Biochemist: The target is a PepSY domain-containing protein from Lactobacillus, with this sequence: MIKSISLTLNKGIYVYNIVGFDDRKDCMIQVDATNNKILGQSTQVLNYDFDKETYLNLNKTISLKEATEIATKEFRNSIPISWELEDVNDQAIWKIILIRDEQKREIKINAETKELI

The starting minibinder is: SKLTVEEGNDIIARLMARLDDLIEVLRKGKDTMEEALAFFEELPPDPDEDEEKLRAFASALINN

Predicted complex (target, then binder):
Amino acid sequence: MIKSISLTLNKGIYVYNIVGFDDRKDCMIQVDATNNKILGQSTQVLNYDFDKETYLNLNKTISLKEATEIATKEFRNSIPISWELEDVNDQAIWKIILIRDEQKREIKINAETKELI
Amino acid sequence: SKLTVEEGNDIIARLMARLDDLIEVLRKGKDTMEEALAFFEELPPDPDEDEEKLRAFASALINN
Repeated sequence: MIKSISLTLNKGIYVYNIVGFDDRKDCMIQVDATNNKILGQSTQVLNYDFDKETYLNLNKTISLKEATEIATKEFRNSIPISWELEDVNDQAIWKIILIRDEQKREIKINAETKELI
Repeated sequence: SKLTVEEGNDIIARLMARLDDLIEVLRKGKDTMEEALAFFEELPPDPDEDEEKLRAFASALINN
């Protein structure tokens, strides 16, 4: 079960970050995007009620490409520089950071309805 | 900067495409953390100078 998937700039390094849970184990994977090496991987068995945990329904979310098109229409002539798809209390959110002329803007999109947040 | 626009777009497009591929694999598969890990473990190492260009681009973004 995937809770978040991202490509972000972290301390000068582009990192893929995947967070979720399998079989009642909280999991996190970090990958250096420049060389595809695993930077970190953690698995923690926690005594949570995993039946109440929410997660992304990837079959209902818009694609990264469509989310990026929505964001660049909102902030025209910009370059997208990071992406995050995250479940926040059973709501799937695309968060895209874009830059234009040294100005950064964060655009949040409901990943199921396409509405700007 | 002219460098950031052209080279940045090409590099970012590759990273974005890989993230999109991961999401598609998870969408078609079991949608598990184990499958996400396998996706990255099966990628080949980058044998060319793309790594150096990506680090230079990332550095330029921080210094903006």

Structural biologist: All the structures and binding outcomes here are computed predictions, not measurements.

Biochemist: What does Leu54Phe do in the binder?

Structural biologist: It is predicted to be harmless, and the parent stays. In helix 3, leucine touches target Tyr14 and Thr34. Phenylalanine keeps only Thr34, so this Tyr14 contact seems dispensable.

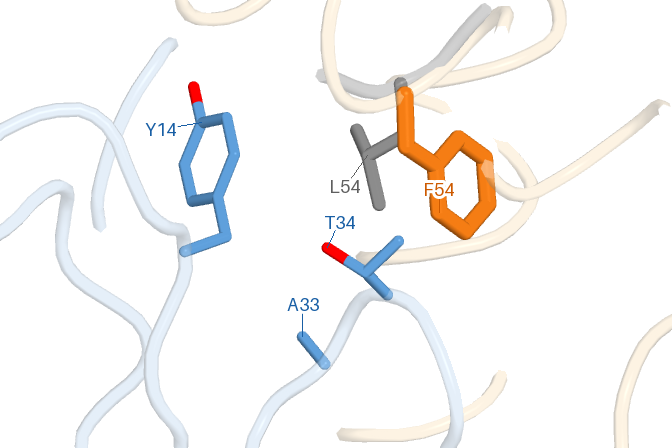
Leu54Phe, with the old side chain gray, the new one orange, and target Tyr14, Ala33 and Thr34 blue. Each close-up shows one of several predicted models, with close polar atoms joined by dashes; a bond that most other predictions lack is treated as absent in the text.

Biochemist: And Leu19Pro/Phe40Leu?

Structural biologist: A large predicted loss. In the parent, Leu19 lies against target Ile5, Ser6, Tyr16 and Leu64, and Phe40 against target Tyr16, Ile18 and Val31. The mutant cannot be placed reliably. Proline probably disrupts helix 1, though either substitution could contribute.

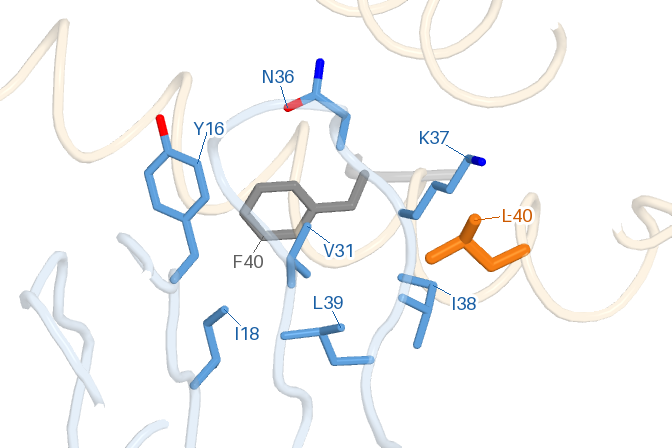
Phe40Leu, overlaid on the parent's pose, near target Tyr16, Ile18 and Val31.

Biochemist: How about Val5Leu/Leu15Phe/Leu26Lys/Arg27Lys?

Structural biologist: It comes out behind in the prediction. Along helix 1, Leu5 meets target Ile79 and Phe15 adds target Thr34. However, Lys26 brings charge against the target's nonpolar Ile2 and Leu58, and Lys27 keeps only part of arginine's hydrogen bonding to target Leu58 and Thr61. Those costs may outweigh the added packing.

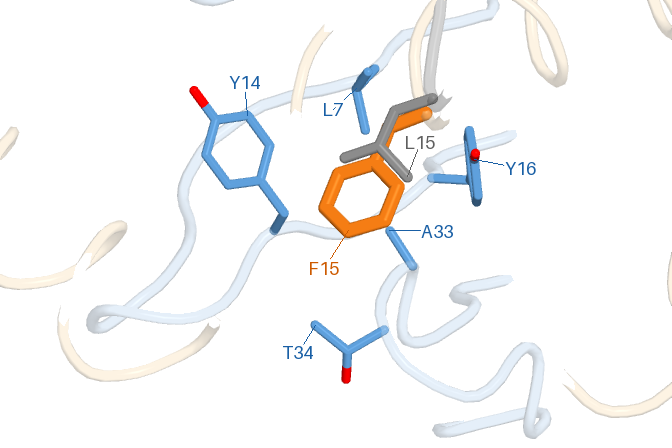
Leu15Phe beside target Leu7, Tyr14, Ala33 and Thr34.

Biochemist: What happens with Asn9Thr/Leu26Lys/Arg27Gly/Leu61Pro?

Structural biologist: The modelled interaction gets much weaker. Binder Gly27 loses arginine's hydrogen bonds, and Pro61 gives up target Leu9, Tyr14 and Ile81. Both residues also tend to destabilize helices, but their effects aren't separable from the rest.

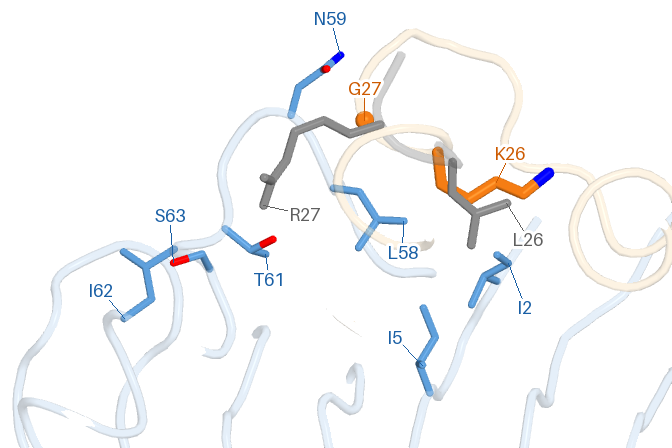
Arg27Gly and Leu26Lys near target Ile2, Leu58 and Thr61.

Biochemist: And Leu15Gly/Ile62Glu?

Structural biologist: A predicted gain, making this the parent. Binder Gly15 sheds packing against target Leu7, Tyr14 and Ala33 but keeps its backbone hydrogen bond to Tyr16. In helix 3, Glu62 adds a hydrogen bond to the target's Gly12 backbone, which may favor a polar neighbor.

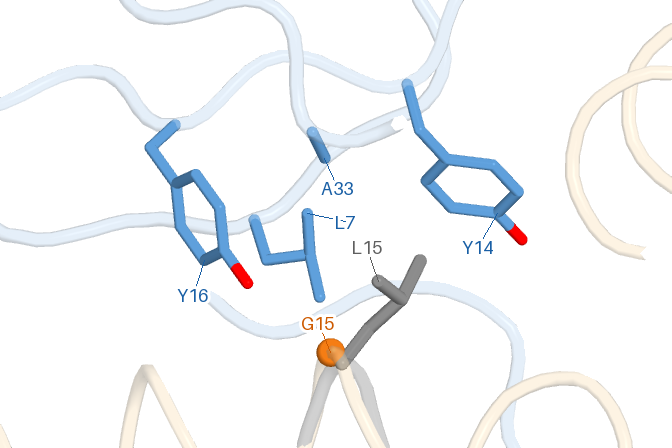
Leu15Gly beside target Leu7, Tyr14, Tyr16 and Ala33.

Biochemist: What about Asn9Met/Gly15Leu/Asp31Gly/Glu49Ile?

Structural biologist: It comes out ahead in the prediction and becomes the parent, retaining Glu62. Binder Leu15 recovers its packing, Met9 settles against target Ile79, and loop residue Ile49 reaches target Thr34. Binder Gly31 loses a backbone hydrogen bond to target Met1. Added nonpolar contact plausibly helps, though no single substitution can be credited.

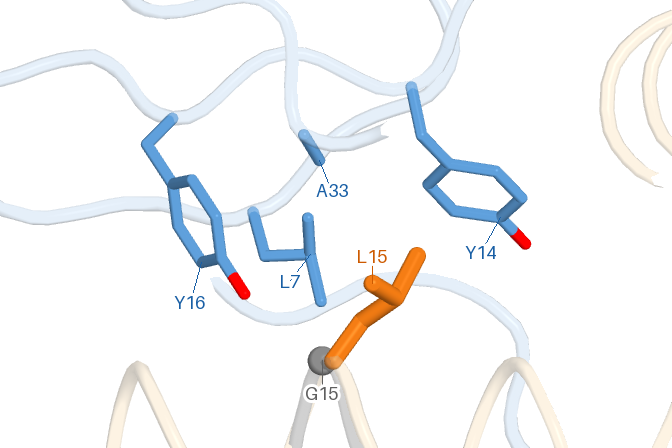
Gly15Leu beside target Leu7, Tyr14, Tyr16 and Ala33.

Biochemist: What does Thr32Arg do?

Structural biologist: The prediction is essentially unchanged, so threonine stays. This loop position goes from grazing the target to resting on its Asp22 and forming a salt bridge with its Asp23. Binder Glu34 also ends up near target Asp22, and that repulsion may cancel the benefit.

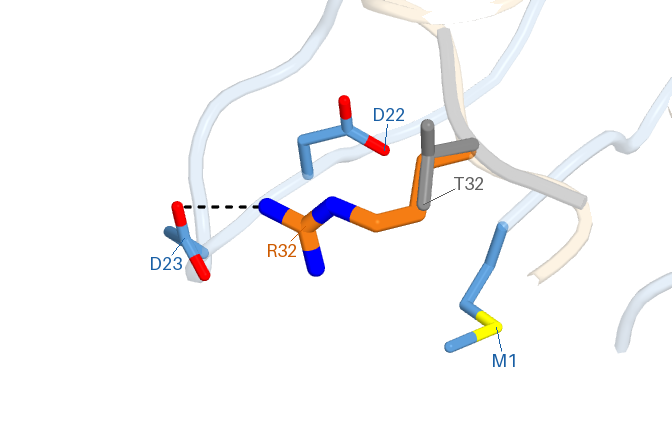
Thr32Arg near target Met1, Asp22 and Asp23.

Biochemist: And Val5Leu/Asp20Leu?

Structural biologist: The pair is predicted to be harmless, but isn't kept. Binder Leu5 picks up target Ile79, while position 20 trades target Leu64 for Lys65. Extra hydrophobicity here apparently buys little.

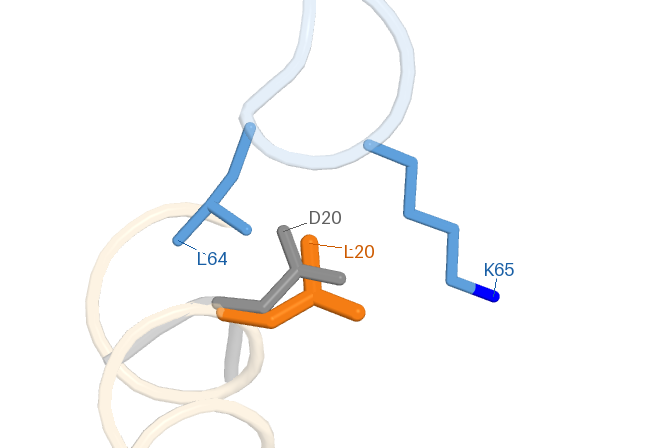
Asp20Leu beside target Leu64 and Lys65.

Biochemist: How does Ile12Met/Leu15Phe/Arg27Asn/Phe40Thr fare?

Structural biologist: It draws level in the prediction, so the parent stands. Binder Met12 swaps target Trp83 for Ile81, and Thr40 keeps only target Val31. In possible compensation, Phe15 adds target Thr34 and Asn27 hydrogen-bonds to the target's Asn59 backbone.

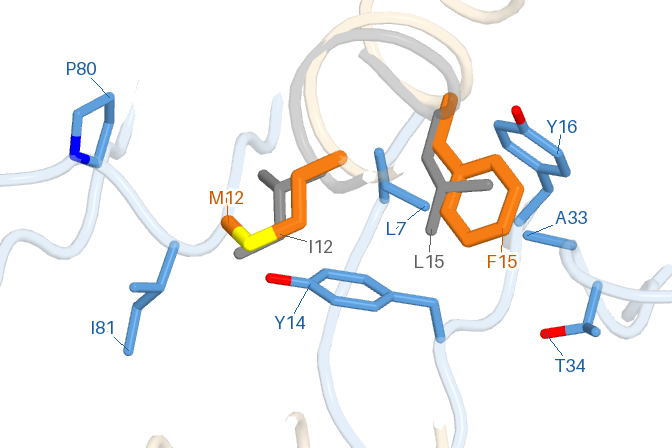
Leu15Phe and Ile12Met near target Tyr14, Thr34 and Ile81.

Biochemist: And Arg27Lys/Thr32Arg/Phe40Ala/Glu51Asp?

Structural biologist: That is a predicted loss. Binder Arg32 again pairs with target Asp23, but Ala40 is too short to cover target Tyr16 and Ile18, and Lys27 lets go of target Asn59. Binder Leu15 also loses its backbone bond to target Tyr16. These losses may add up.

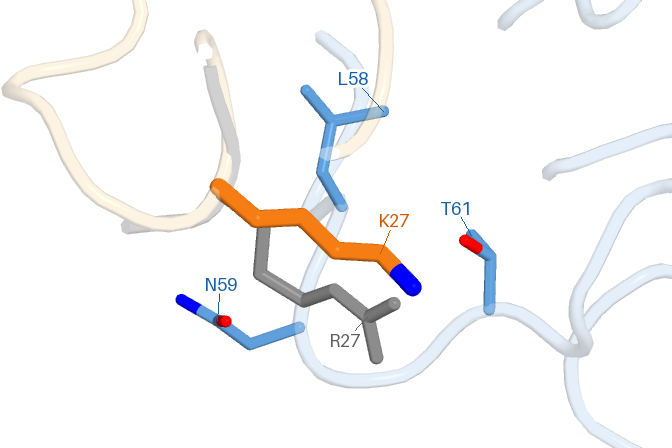
Arg27Lys near target Leu58, Asn59 and Thr61.

Biochemist: What about Arg27Met/Ala36Leu?

Structural biologist: It falls far behind in the prediction. Binder Met27 still touches target Leu58 and Asn59, and Leu36 in helix 2 reaches target Ile29 as well as Ile18. Yet binder Leu15 again loses its backbone bond. Bulk at 36 might shift the binder, but the local contacts don't explain so large a drop.

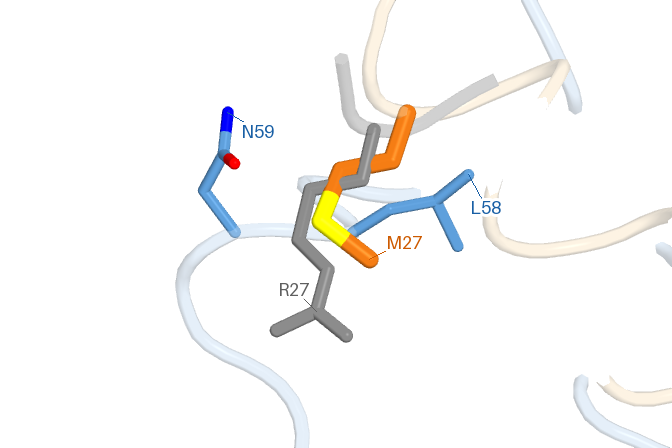
Arg27Met beside target Leu58 and Asn59.

Biochemist: And Met9Asp/Pro44Val/Ile49Leu/Arg55Gly?

Structural biologist: The modelled interaction gets weaker. The binder's charged Asp9 abandons the target's nonpolar Ile79, Val44 loses proline's backbone hydrogen bond to target Asn36, and Leu49 only brushes target Thr34. Glycine may also loosen helix 3.

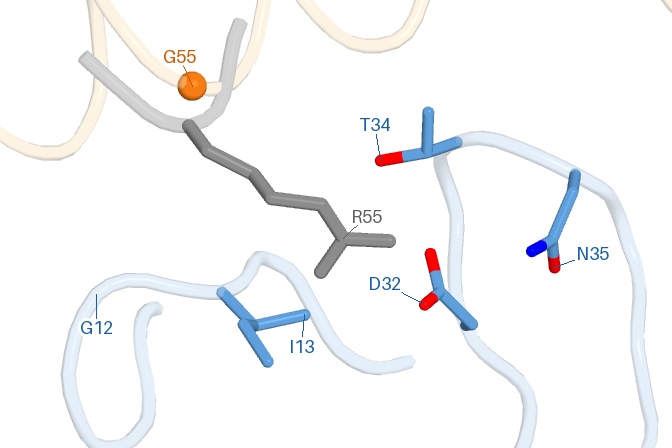
Arg55Gly near target Gly12, Ile13 and Asp32.

Biochemist: What comes of Gly31Ile/Phe40Trp?

Structural biologist: The pair is predicted to be harmful. Binder Ile31 gains target Ile2 and Leu58, and Trp40 adds target Asn36 to phenylalanine's contacts. Meanwhile, binder Met33 loses target Ile2, and Arg18 its hydrogen bond to target Ala33, so the larger residues may displace their neighbors.

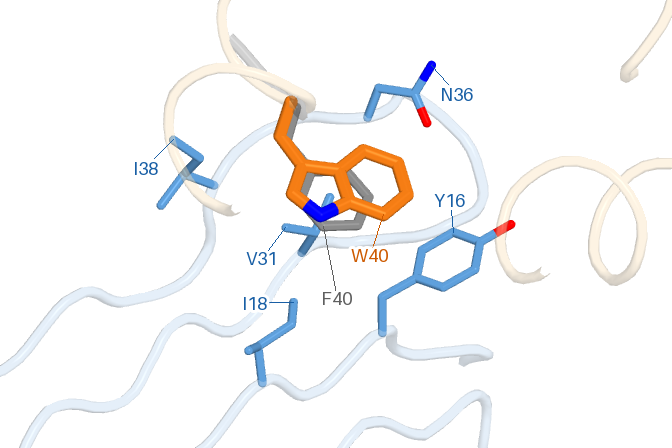
Phe40Trp beside target Tyr16, Ile18, Val31 and Asn36.

Biochemist: And Leu15Tyr/Leu26Pro/Ala36Ser/Glu51Gln?

Structural biologist: The prediction hardly moves, and the parent remains. Binder Tyr15 adds packing against target Thr34, to which Gln51 hydrogen-bonds. Binder Pro26 and Ser36 keep their predecessors' contacts. Proline may be tolerated because it lies near the end of helix 1.

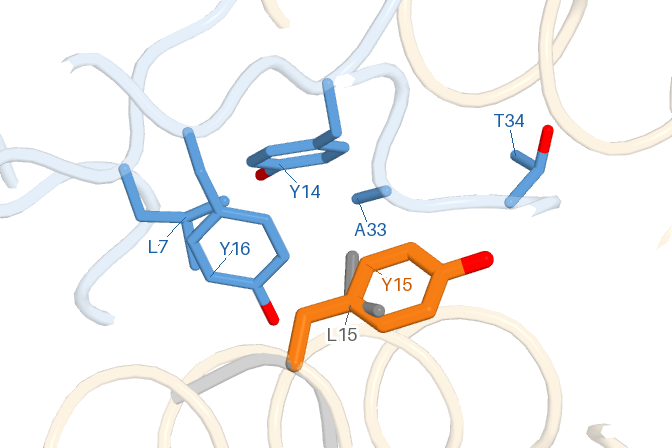
Leu15Tyr beside target Leu7, Tyr14, Ala33 and Thr34.

Biochemist: What about Glu51Tyr alone?

Structural biologist: It gives a predicted loss. Either side chain in helix 3 touches target Thr34, but with tyrosine, binder Arg18 loses its contacts with target Tyr16 and Ala33. The ring perhaps disturbs that nearby arrangement.

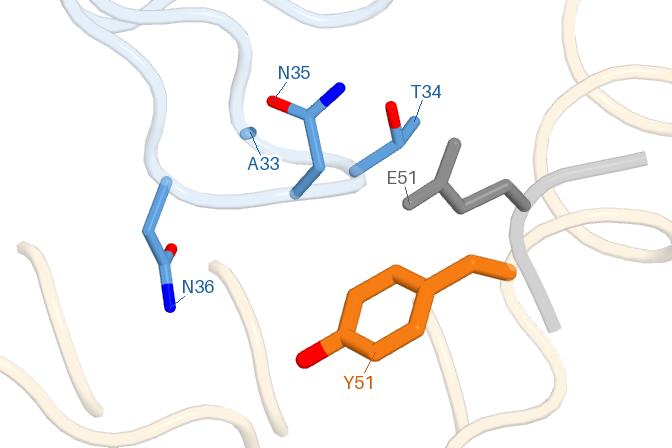
Glu51Tyr near target Ala33, Thr34, Asn35 and Asn36.

Biochemist: And Met16Trp/Pro45Asn?

Structural biologist: This mutant comes out behind in the prediction. Binder Trp16 keeps target Leu64 and Trp83 and adds Thr68, while loop position 45 stays peripheral. Binder Arg27 slips off target Asn59, and Ala36 off target Ile18. Tryptophan's bulk or a more flexible loop could be responsible.

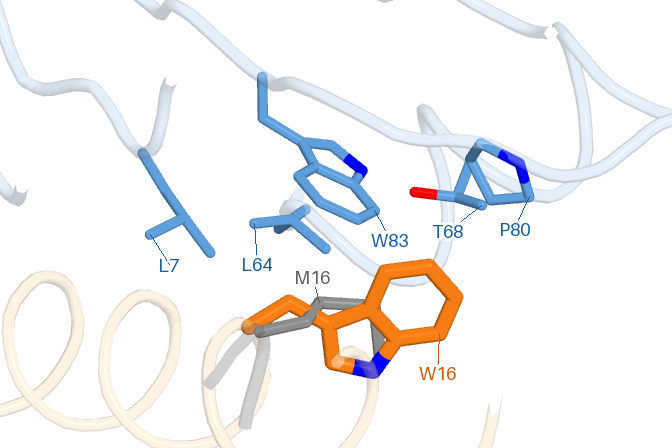
Met16Trp beside target Leu64, Thr68 and Trp83.

Biochemist: What does Ala60Gly do?

Structural biologist: It is predicted to be helpful and is carried forward. Neither residue at this helix 3 position holds a target contact. Elsewhere, binder Asn64 gains target Glu102, while Leu15 loses target Leu7 and Ala36 loses target Ile18. Glycine may let the binder's end resettle, but the contacts give no clear explanation.

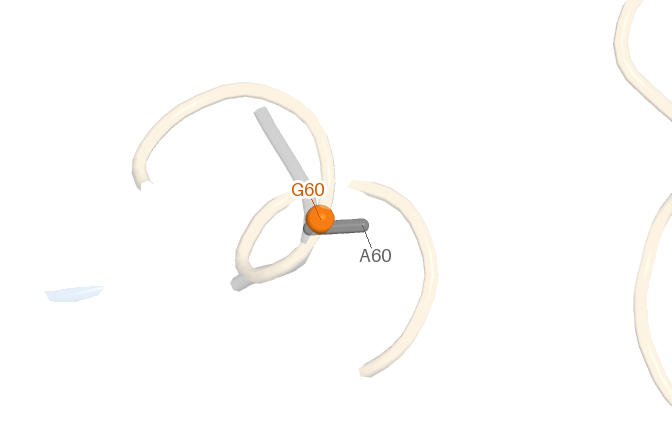
Ala60Gly, with no target residue close enough to draw.

Biochemist: And Arg18Gln/Arg55Val?

Structural biologist: A predicted tie, so the parent stays. Binder Gln18 hydrogen-bonds to target Tyr16 and Asn36, where arginine bonds to Ala33 and Asn36. Binder Val55 forfeits a salt bridge with target Asp32, which therefore seems inessential.

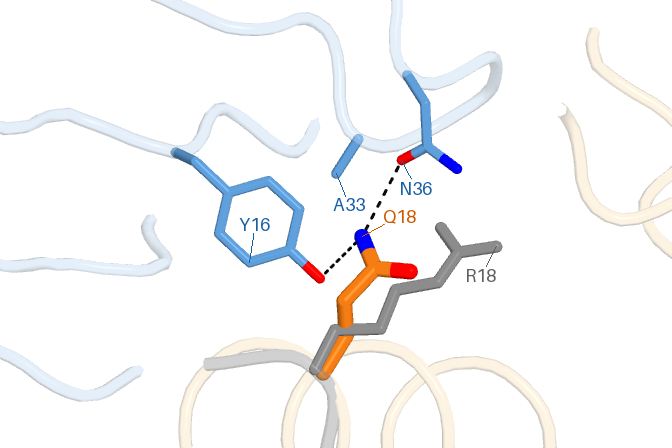
Arg18Gln beside target Tyr16, Ala33 and Asn36.

Biochemist: Which design is best overall?

Structural biologist: The one carrying Asn9Met/Asp31Gly/Glu49Ile/Ala60Gly/Ile62Glu, which is far ahead of the start in the prediction and has a confidently modelled interface. Its sequence is: SKLTVEEGMDIIARLMARLDDLIEVLRKGKGTMEEALAFFEELPPDPDIDEEKLRAFASGLENN

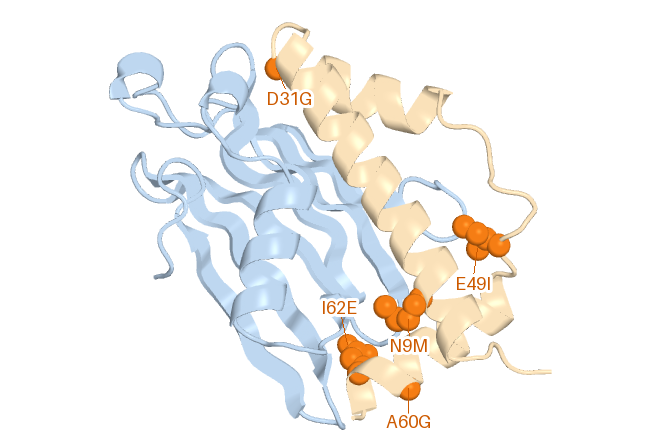
The final complex, with the target pale blue, the binder pale orange, and side chains that differ from the start as orange spheres.

Biochemist: So what does this target want from a binder?

Structural biologist: The predictions favor a hydrophobic face on helix 1, with Ile12, Leu15, Met16, Leu19 and Ile23 covering target Ile5, Tyr14, Tyr16, Leu64, Trp83 and Trp94. From helix 2, Met33, Leu37 and Phe40 cover the target's strands around Ile18, Ile29 and Val31. Binder position 15 accepts varied side chains, but the mutants seen to lose its backbone bond to target Tyr16 all fall behind.

Around that core, they favor nonpolar binder residues at 9, 49 and 61, hydrogen-bonding ones at 18, 27, 51 and 62, a small one at 36, and glycine at 60. They argue against tyrosine at 51. Less certainly, since these come in combinations, they disfavor proline at 19 or 61, lysine at 26, and tryptophan at 16 or 40. An added contact alone is no promise of a predicted gain.